# Study guide: an antibody on a HicB family antitoxin

## The target and its site

The target is a HicB family antitoxin from the bacterium *Photobacterium kishitanii*, possibly one domain of it. HicB proteins are the antitoxin half of type II toxin-antitoxin systems. The binder is an antibody Fv, a heavy-chain and light-chain variable pair.

Target sequence: MKYLYPVAIELGDEKTAYGVCFPDLDGCFTAGDTYDEALINAPDAIDMYLEDLADNGKTPPIPTKIEAHINDPEYVVFLWSIIEIDVSPYMGGQ

Starting binder: VH: QVQLVQSGAEVKKPGSSVKVSCKASGYAFLLQGINWVRQAPGQGLEWIGQIIPMYDTTNYNAKFQGRVTITVDKSTTTAYMELSSLRSEDTAVYFCAGSVGGVRTFGLGYWGQGTTVTVSS VL: DIQMTQSPSSLSASVGDRVTITCKASQDIYKRLAWYQQKPGKAPKFLIYYAYRLGWGVPDRFSGSGSGTDFTLTISSLQPEDFATYFCQQGDDYPFTFGQGTKLEIK

Co-folded model of the target and the binder:
């Protein structure tokens, strides 16, 4: 079973790294020194978050669509992507 | 590469205040935030608090009730920790630290060099 | 506050030894535990988060395990640079408390 989570990426520069957050995964974040590194790090962050939820008896949140967030003022300086995650391990049964 | 650079050592009298700075570079400052940890001579580590600028969130260890204020200057990616009403037991090295994980997978992956604060009469 | 208790408080070991340090939480913290190494006069160095995940650049002779209340840091073959004090820290609830430390000394 696979979910498609929207991911919001704050652009970095010479002074800051690229920050990564997830509208559907409250408190889940990671970062990278480049946009590509931030995207590469994103799946691992999601997996750790979902593992913690499963240990607490909770199932993966149902993803929202990027369209629900693209005009949100909180994300005005962010770029959007989608990360596919196999959520089968976190569902309590496969 | 992440760098956290702190202000220099301070010698203070009891009852005064100290404000320590921590400049971050190469760090997702708004999302990852800054934590403050102290270590008294020959003692263990004690978490003071954190600020997460993206959400304007501060969380303090209740032990420092009313004496600590953590703030940021987003334009310089600098965090500040001010500790007031200083006592001799506040003598310690104060560290700023940056997280590598989310709230649920918390870990302090990046550390400043430390700022020695000495409180003596 | 969640209390974190490390065992032992200190130990002596030789280069090449397998070393085990434990950390016990006063309540269930799931896997929300980190380990740090600290040498005298230096800032702590991040080793492990989420009980078992190695930080970037940490040698694979370091490993972590456990969940709930009982956690273990293991060094499989001790090196000269591993003589230090080790701290655990829980990340489950504020304040994010540390264990009291385990000092690893050369025998």
């Amino acid at each position: 079973m696979k979910y498609l989570y929207p991911v919001a990426i704050e652009l970095g520069d010479e002074k800051t790294a690229y920050g990564v957050c997830f509208p559907d995964l409250d408190g889940c974040f990671t970062a990278g020194d480049t946009y590509d590194e931030a995207l590469i790090n994103a799946p691992d962050a999601i997996d750790m978050y979902l593992e913690d939820l499963a240990d607490n008896g909770k199932t993966p949140p149902i993803p929202t669509k990027i369209e629900a967030h693209i005009n949100d003022p909180e994300y005005v300086v962010f770029l959007w992507s989608i990360i596919e995650i196999d959520v089968s391990p976190y569902m309590g049964g496969q | 590469q992440v760098q956290l650079v702190q202000s220099g050592a301070e010698v203070k009298k009891p009852g005064s205040s100290v404000k320590v700075s921590c400049k971050a570079s190469g760090y997702a400052f708004l999302l990852q935030g800054i934590n403050w940890v102290r270590q008294a001579p020959g003692q263990g580590l004690e978490w003071i608090g954190q600020i997460i600028p993206m959400y304007d969130t501060t969380n303090y260890n209740a032990k420092f009730q009313g004496r600590v204020t953590i703030t940021v200057d987003k334009s310089t990616t600098t965090a500040y920790m001010e500790l007031s009403s200083l006592r001799s037991e506040d003598t310690a090295v104060y560290f700023c630290a940056g997280s590598v994980g989310g709230v649920r997978t918390f870990g302090l992956g990046y550390w400043g060099q430390g700022t020695t604060v000495t409180v003596s009469s | 506050d969640i209390q974190m208790t490390q065992s032992p408080s200190s130990l002596s070991a030789s280069v090449g030894d397998r070393v085990t340090i434990t950390c016990k939480a006063s309540q269930d913290i799931y896997k929300r535990l980190a380990w740090y190494q600290q040498k005298p006069g230096k800032a702590p160095k991040f080793l492990i988060y989420y009980a078992y995940r190695l930080g970037w650049g940490v040698p694979d002779r370091f490993s972590g395990s456990g969940s709930g209340t009982d956690f273990t840091l293991t060094i499989s073959s001790l090196q000269p640079e591993d003589f230090a004090t080790y701290f655990c820290q829980q990340g489950d609830d504020y304040p994010f408390t540390f264990g009291q430390g385990t000092k690893l000394e050369i025998k």

Antibody residues are numbered sequentially along each chain. The site combines a helix bearing M48, E51, D52 and D55, strands around E10 and G19 to C21, and loops including K15 to A17, F29 and E74 to F78. At the start, heavy-chain CDR-H1 lies along the strands and loops, while light-chain K31, R32 and R53 meet the helix's acids.

Structures and effects alike are computed, not measured: each effect comes from how a structure prediction model scores the interface. Each candidate is compared with the reference, the best design so far.

## Heavy-chain L31->V

In CDR-H1, heavy-chain L31 rests against target G19, V20 and C21. What happens when this change trims it to valine?

Prediction: predicted affinity rises, and the candidate becomes the reference. V31 now touches G19 and F78, while heavy-chain L30 gains F78 and S99 gains F29. The smaller side chain probably fits this spot more easily.

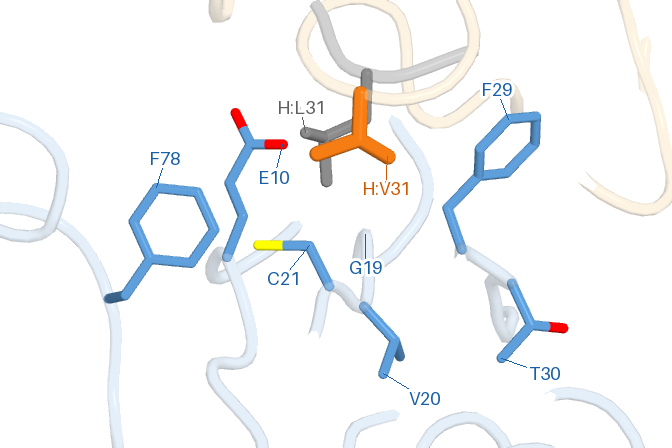
Heavy-chain L31->V near target G19, V20, C21 and F78, with the old side chain gray, the new one orange and target residues blue. In every panel, a dashed line is a polar contact in that particular model; the text goes by what most predictions agree on, which may be fewer bonds.

## Heavy-chain Y55->F and G102->L

Heavy-chain Y55 in CDR-H2 contacts target E74; G102 in CDR-H3 only brushes G27 and F29. Does removing a hydroxyl from one and adding a greasy side chain to the other help?

Prediction: predicted affinity stays about level, so the reference stands. F55 keeps E74, and L102 reaches C28, Y49 and D52, but light-chain R53 loses its salt bridge with D44. The gain in packing may be offset by that lost charge pair.

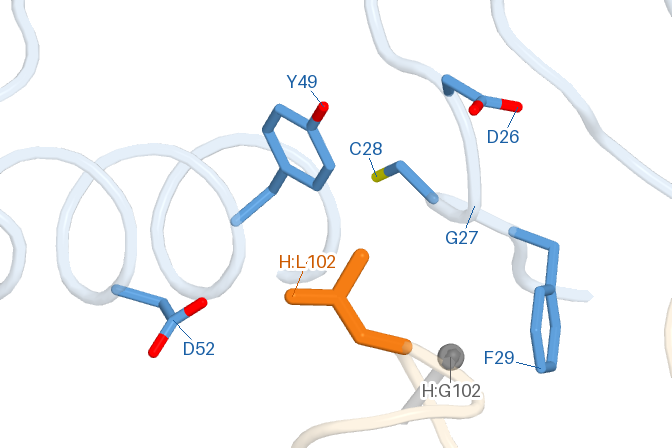
Heavy-chain G102->L near target C28, Y49 and D52.

## Heavy-chain A28->R and Y55->N

Heavy-chain A28 in CDR-H1 sits against target A17, and Y55 still contacts E74. Can position 28 take a long, charged side chain while 55 becomes a small polar one?

Prediction: predicted affinity falls sharply, and the reference stays. The model gives no reliable placement, so there are no new contacts to read. Arginine may simply be too large beside A17, but the paired changes cannot be separated.

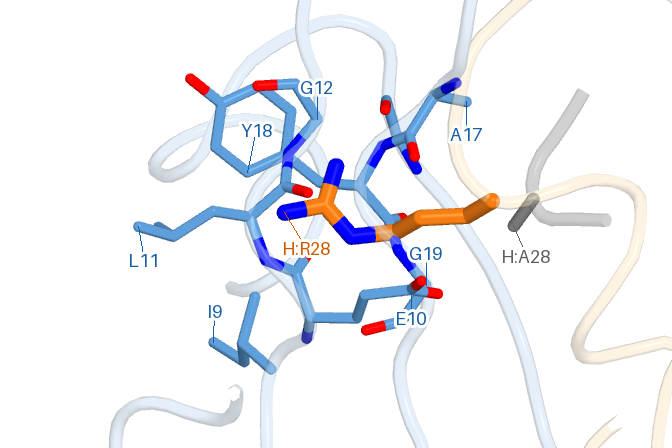
Heavy-chain A28->R, laid onto the earlier design's pose, near target E10, A17 and G19.

## Heavy-chain G26->H, L30->R and F106->Y

In CDR-H1, heavy-chain G26 forms a backbone-to-backbone hydrogen bond with target K15, and L30 lies on E10 and F78. F106, in CDR-H3, has no steady target contact. What do these three changes do together?

Prediction: predicted affinity rises, and all three carry forward in a new reference. H26 keeps the backbone bond. R30 keeps its packing and adds a salt bridge with E10 and a side-chain hydrogen bond to the backbone of E74. Y106 meets M48. Heavy-chain M54 loses C21 and light-chain R53 loses D44. Positive charge beside E10 is a plausible contributor, though credit is shared.

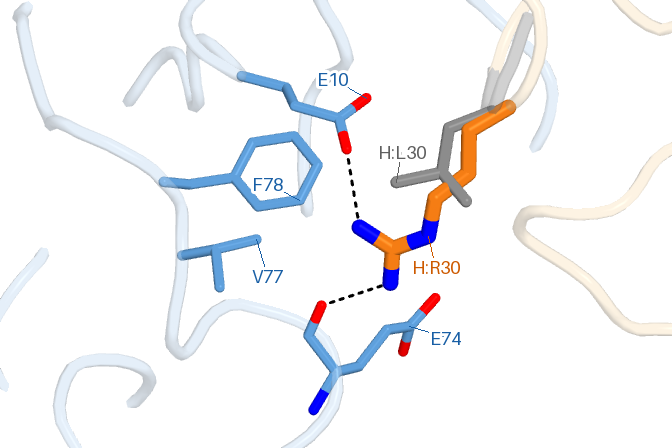
Heavy-chain L30->R near target E10, E74, V77 and F78.

## Heavy-chain H26->G, V31->L and G33->A

All three positions are in CDR-H1. Heavy-chain H26 has its backbone bond to target K15, V31 touches G19 and F29, and G33 has no steady contact. Does restoring the first two starting residues, with a small addition at 33, pay off?

Prediction: predicted affinity falls, so the reference remains. G26 keeps K15, L31 returns to G19, V20 and C21, and A33 still touches nothing steadily. Heavy-chain Q1, Y27 and V103 gain contacts with D33, A17 and D52, but R30 loses its bond to E74, and M54 loses Y75 and F78. The longer leucine may disturb its neighbors, though the changes arrive together.

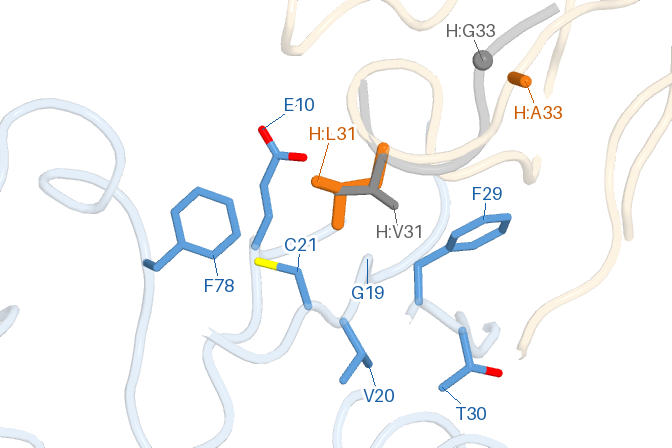
Heavy-chain V31->L and G33->A near target G19, V20, C21 and F29.

## Heavy-chain S99->G

Heavy-chain S99, in CDR-H3, leans on target F29. How much is that small side chain worth?

Prediction: predicted affinity hardly moves, and the reference is kept. G99 makes only marginal contact with F29, which suggests that serine contributes little here.

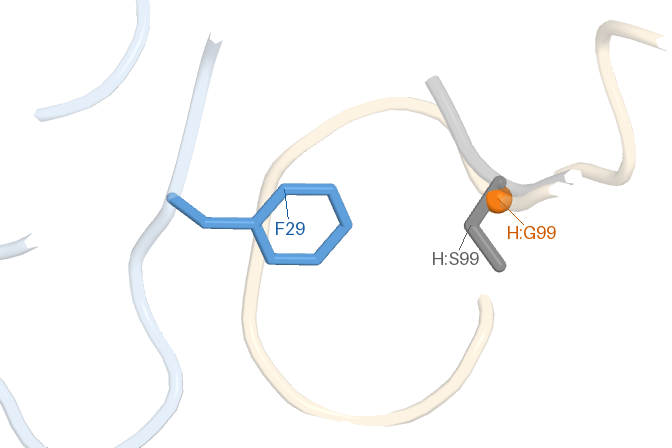
Heavy-chain S99->G near target F29.

## Heavy-chain M54->Y

Heavy-chain M54, in CDR-H2, nestles against target E74, Y75 and F78. Would an aromatic ring serve better?

Prediction: predicted affinity falls; the reference is unchanged. Y54 touches C21, E74 and Y75 and adds a hydrogen bond to Y75, while heavy-chain Y55 gains G27. Contact with F78 is gone, and losing methionine's greasy contact there may outweigh the new bond.

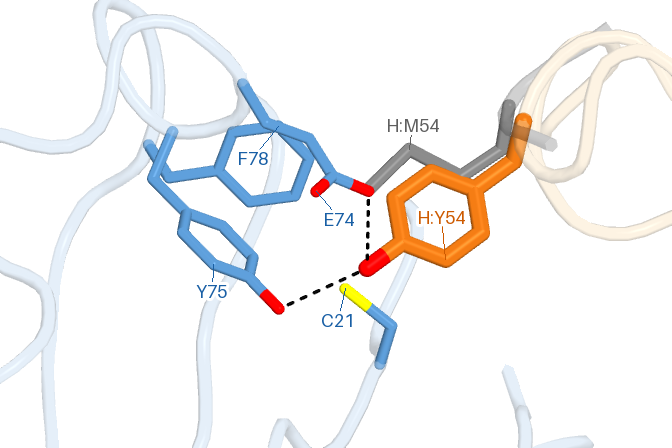
Heavy-chain M54->Y near target C21, E74, Y75 and F78.

## Light-chain R32->L

Light-chain R32, in CDR-L1, pairs with target D52 through a salt bridge and hydrogen-bonds to N56. Can a greasy side chain replace it?

Prediction: predicted affinity drops sharply, leaving the reference in place. L32 has only slight contact with D52. Heavy-chain R104 picks up a salt bridge with D52, yet this does not rescue the candidate. Leucine has no charge to answer the aspartate, which probably explains much of the loss.

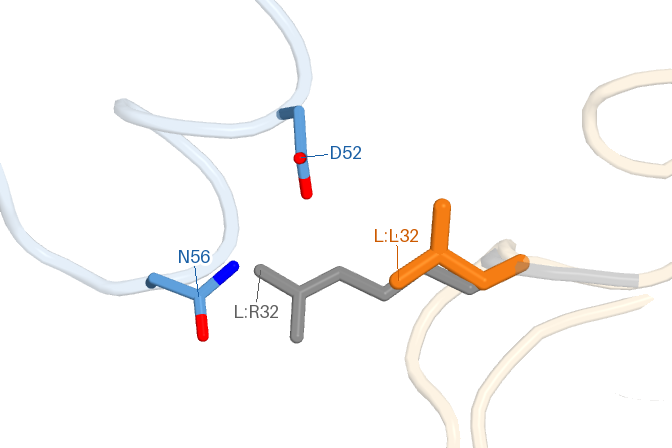
Light-chain R32->L near target D52 and N56.

## Heavy-chain Q32->W and G101->W

Heavy-chain Q32 in CDR-H1 covers target F29; G101 in CDR-H3 makes only light contact with F29 and M48. Do two large aromatic side chains strengthen the interface?

Prediction: predicted affinity falls sharply, and the reference holds. W32 spans F29, T30 and A31, and W101 reaches A45, so contact is gained without benefit. Fitting so much bulk may carry a cost, but neither tryptophan can be blamed alone.

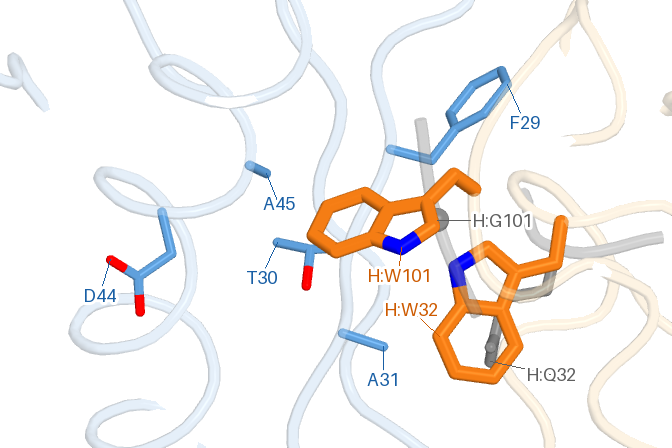
Heavy-chain Q32->W and G101->W near target F29, T30, A31 and A45.

## Heavy-chain Y55->G and light-chain Y52->R

Heavy-chain Y55, in CDR-H2, now only grazes target C21, D26, G27 and E74. Light-chain Y52, in CDR-L2, packs against E51 and hydrogen-bonds to it. What follows from removing one side chain and charging the other?

Prediction: predicted affinity rises, and both changes enter the new reference. The backbone of G55 hydrogen-bonds to E74, and R52 forms a salt bridge with E51, while heavy-chain R30 loses its bond to the E74 backbone. Arginine's positive charge plausibly suits E51, but the two changes are not tested apart.

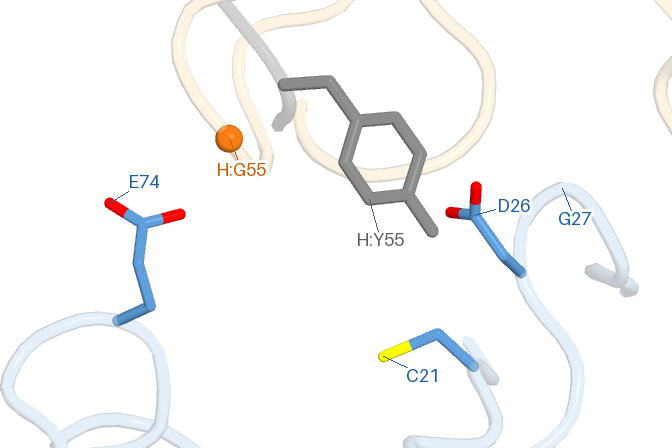
Heavy-chain Y55->G near target C21, D26, G27 and E74.

## Heavy-chain G101->M and light-chain R53->K

Heavy-chain G101 sits loosely by target F29. Light-chain R53, in CDR-L2, packs against M48 and forms a salt bridge with E51. Is there room for methionine, and will lysine do for arginine?

Prediction: predicted affinity is essentially unchanged, so the reference stays. M101 meets M48, while K53 keeps the salt bridge but loses M48. Lysine's retained positive charge may help explain the small effect.

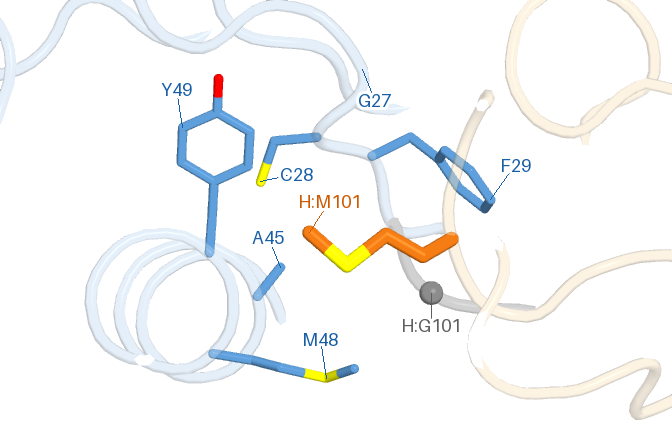
Heavy-chain G101->M near target F29, A45 and M48.

## Heavy-chain H26->G and V100->P

Heavy-chain H26 packs against target K15, shares a backbone bond with it, and sends a side-chain hydrogen bond to the backbone of E14. V100, in CDR-H3, lies loosely near F29. What if 26 returns to glycine and 100 becomes proline?

Prediction: predicted affinity rises, and this candidate becomes the reference. G26 keeps the K15 backbone bond, and P100 sits loosely by F29 and T30. Heavy-chain Y27 gains a backbone bond with A17 and T105 gains D52, while light-chain Y49 loses M48. Proline may stiffen its loop, but the contacts do not settle which change matters.

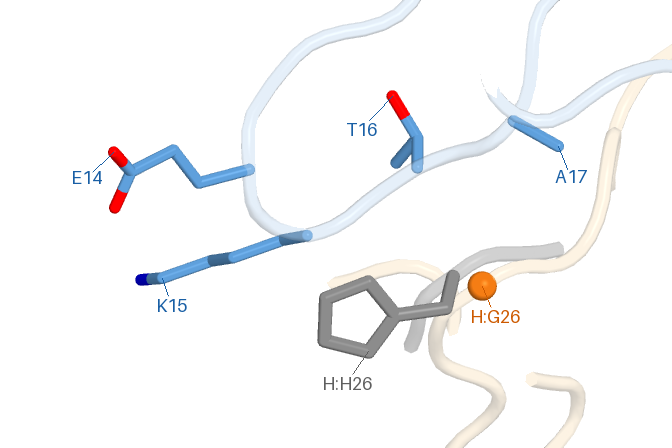
Heavy-chain H26->G near target E14, K15 and A17.

## Heavy-chain G26->D and Y106->L

Heavy-chain G26 holds target K15 through its backbone, and Y106 rests on M48. Can 26 carry an acid while 106 loses its ring?

Prediction: predicted affinity falls sharply; the reference stays. D26 only skims K15 and A17, the backbone bond disappears, and the whole pose shifts. L106 still contacts M48, so the disruption at 26 is the likelier cause, though not an isolated one.

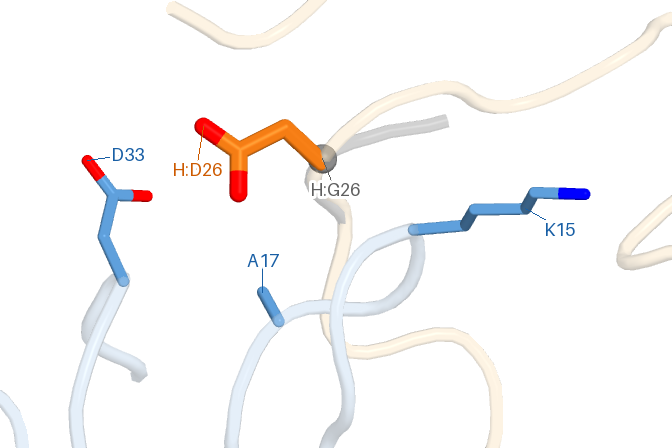
Heavy-chain G26->D near target K15, A17 and D33.

## Heavy-chain Y27->H

Heavy-chain Y27, in CDR-H1, shares a backbone-to-backbone hydrogen bond with target A17. Does the side chain matter if the contact is through the backbone?

Prediction: predicted affinity drops sharply, and the reference is retained. H27 makes only faint contact with K15, T16 and A17, and the bond is lost. New contacts from heavy-chain Q1 to D33 and light-chain Y49 to M48 do not compensate. The smaller, more polar histidine may support this loop less well.

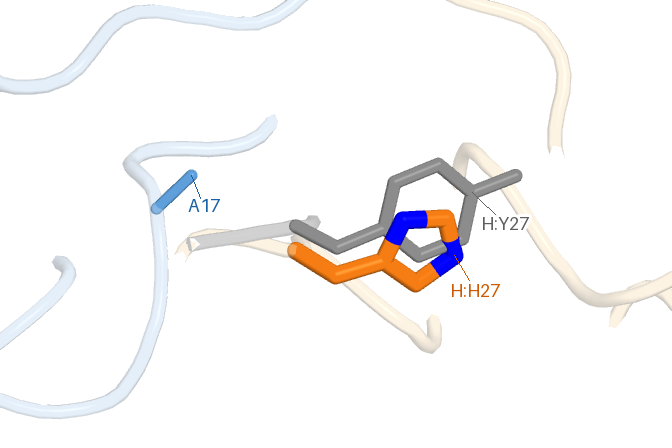
Heavy-chain Y27->H near target A17.

## Heavy-chain A28->Y and light-chain R53->K

Heavy-chain A28 sits against target A17, while light-chain R53 packs on M48 and pairs with E51. Does a large aromatic at 28 help, alongside lysine at 53?

Prediction: predicted affinity falls sharply, and the reference stands. Y28 contacts E10, G19 and C21 and hydrogen-bonds to E10. K53 keeps both of its contacts, and light-chain Y49 gains M48. However, heavy-chain V31 loses G19 and F78, and M54 loses F78. The bulky tyrosine probably displaces these neighbors.

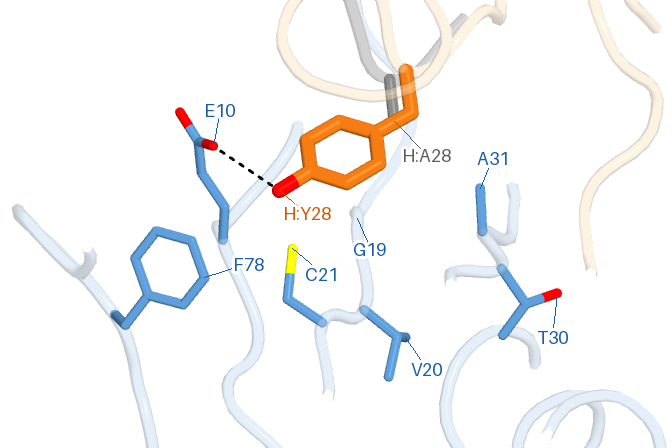
Heavy-chain A28->Y near target E10, G19, C21 and F78.

## The final design

The best design is the last reference, the candidate that brought in heavy-chain G26 and P100. Its predicted affinity is far above the start's. It differs by heavy-chain R30, V31, G55, P100 and Y106, and light-chain R52.

Final binder: VH: QVQLVQSGAEVKKPGSSVKVSCKASGYAFRVQGINWVRQAPGQGLEWIGQIIPMGDTTNYNAKFQGRVTITVDKSTTTAYMELSSLRSEDTAVYFCAGSPGGVRTYGLGYWGQGTTVTVSS VL: DIQMTQSPSSLSASVGDRVTITCKASQDIYKRLAWYQQKPGKAPKFLIYYARRLGWGVPDRFSGSGSGTDFTLTISSLQPEDFATYFCQQGDDYPFTFGQGTKLEIK

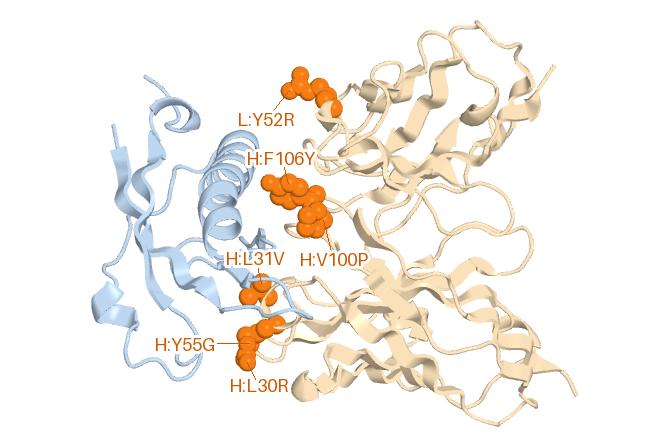
The whole final complex, target pale blue and binder pale orange, with side chains that differ from the start as orange spheres.

## What this target wants from a binder

The predictions favor a compact CDR-H1. Heavy-chain G26 and Y27 hold target K15 and A17 through their backbones; histidine at 26 keeps its bond, whereas the candidate with aspartate loses it. Position 28 favors small alanine, since both candidates with large replacements fall sharply, though each carries a second change. Valine is favored over leucine at 31, and arginine at 30 suits E10.

In CDR-H2, methionine at 54 is favored for the greasy surface near F78. Glycine at 55 appears in an improved candidate, but shares the credit.

Against the acidic helix, positive charge is the theme. Light-chain R32 opposite D52 is the clearest case; at 53, arginine or lysine can pair with E51. Light-chain R52 pairs with E51 when introduced, but that contact is absent from the final predicted interface, so its role is less certain.

The predictions warn against bulk at heavy-chain 28, against paired tryptophans at 32 and 101, and against losing the charge at light-chain 32. More contact alone is no guarantee of stronger predicted binding.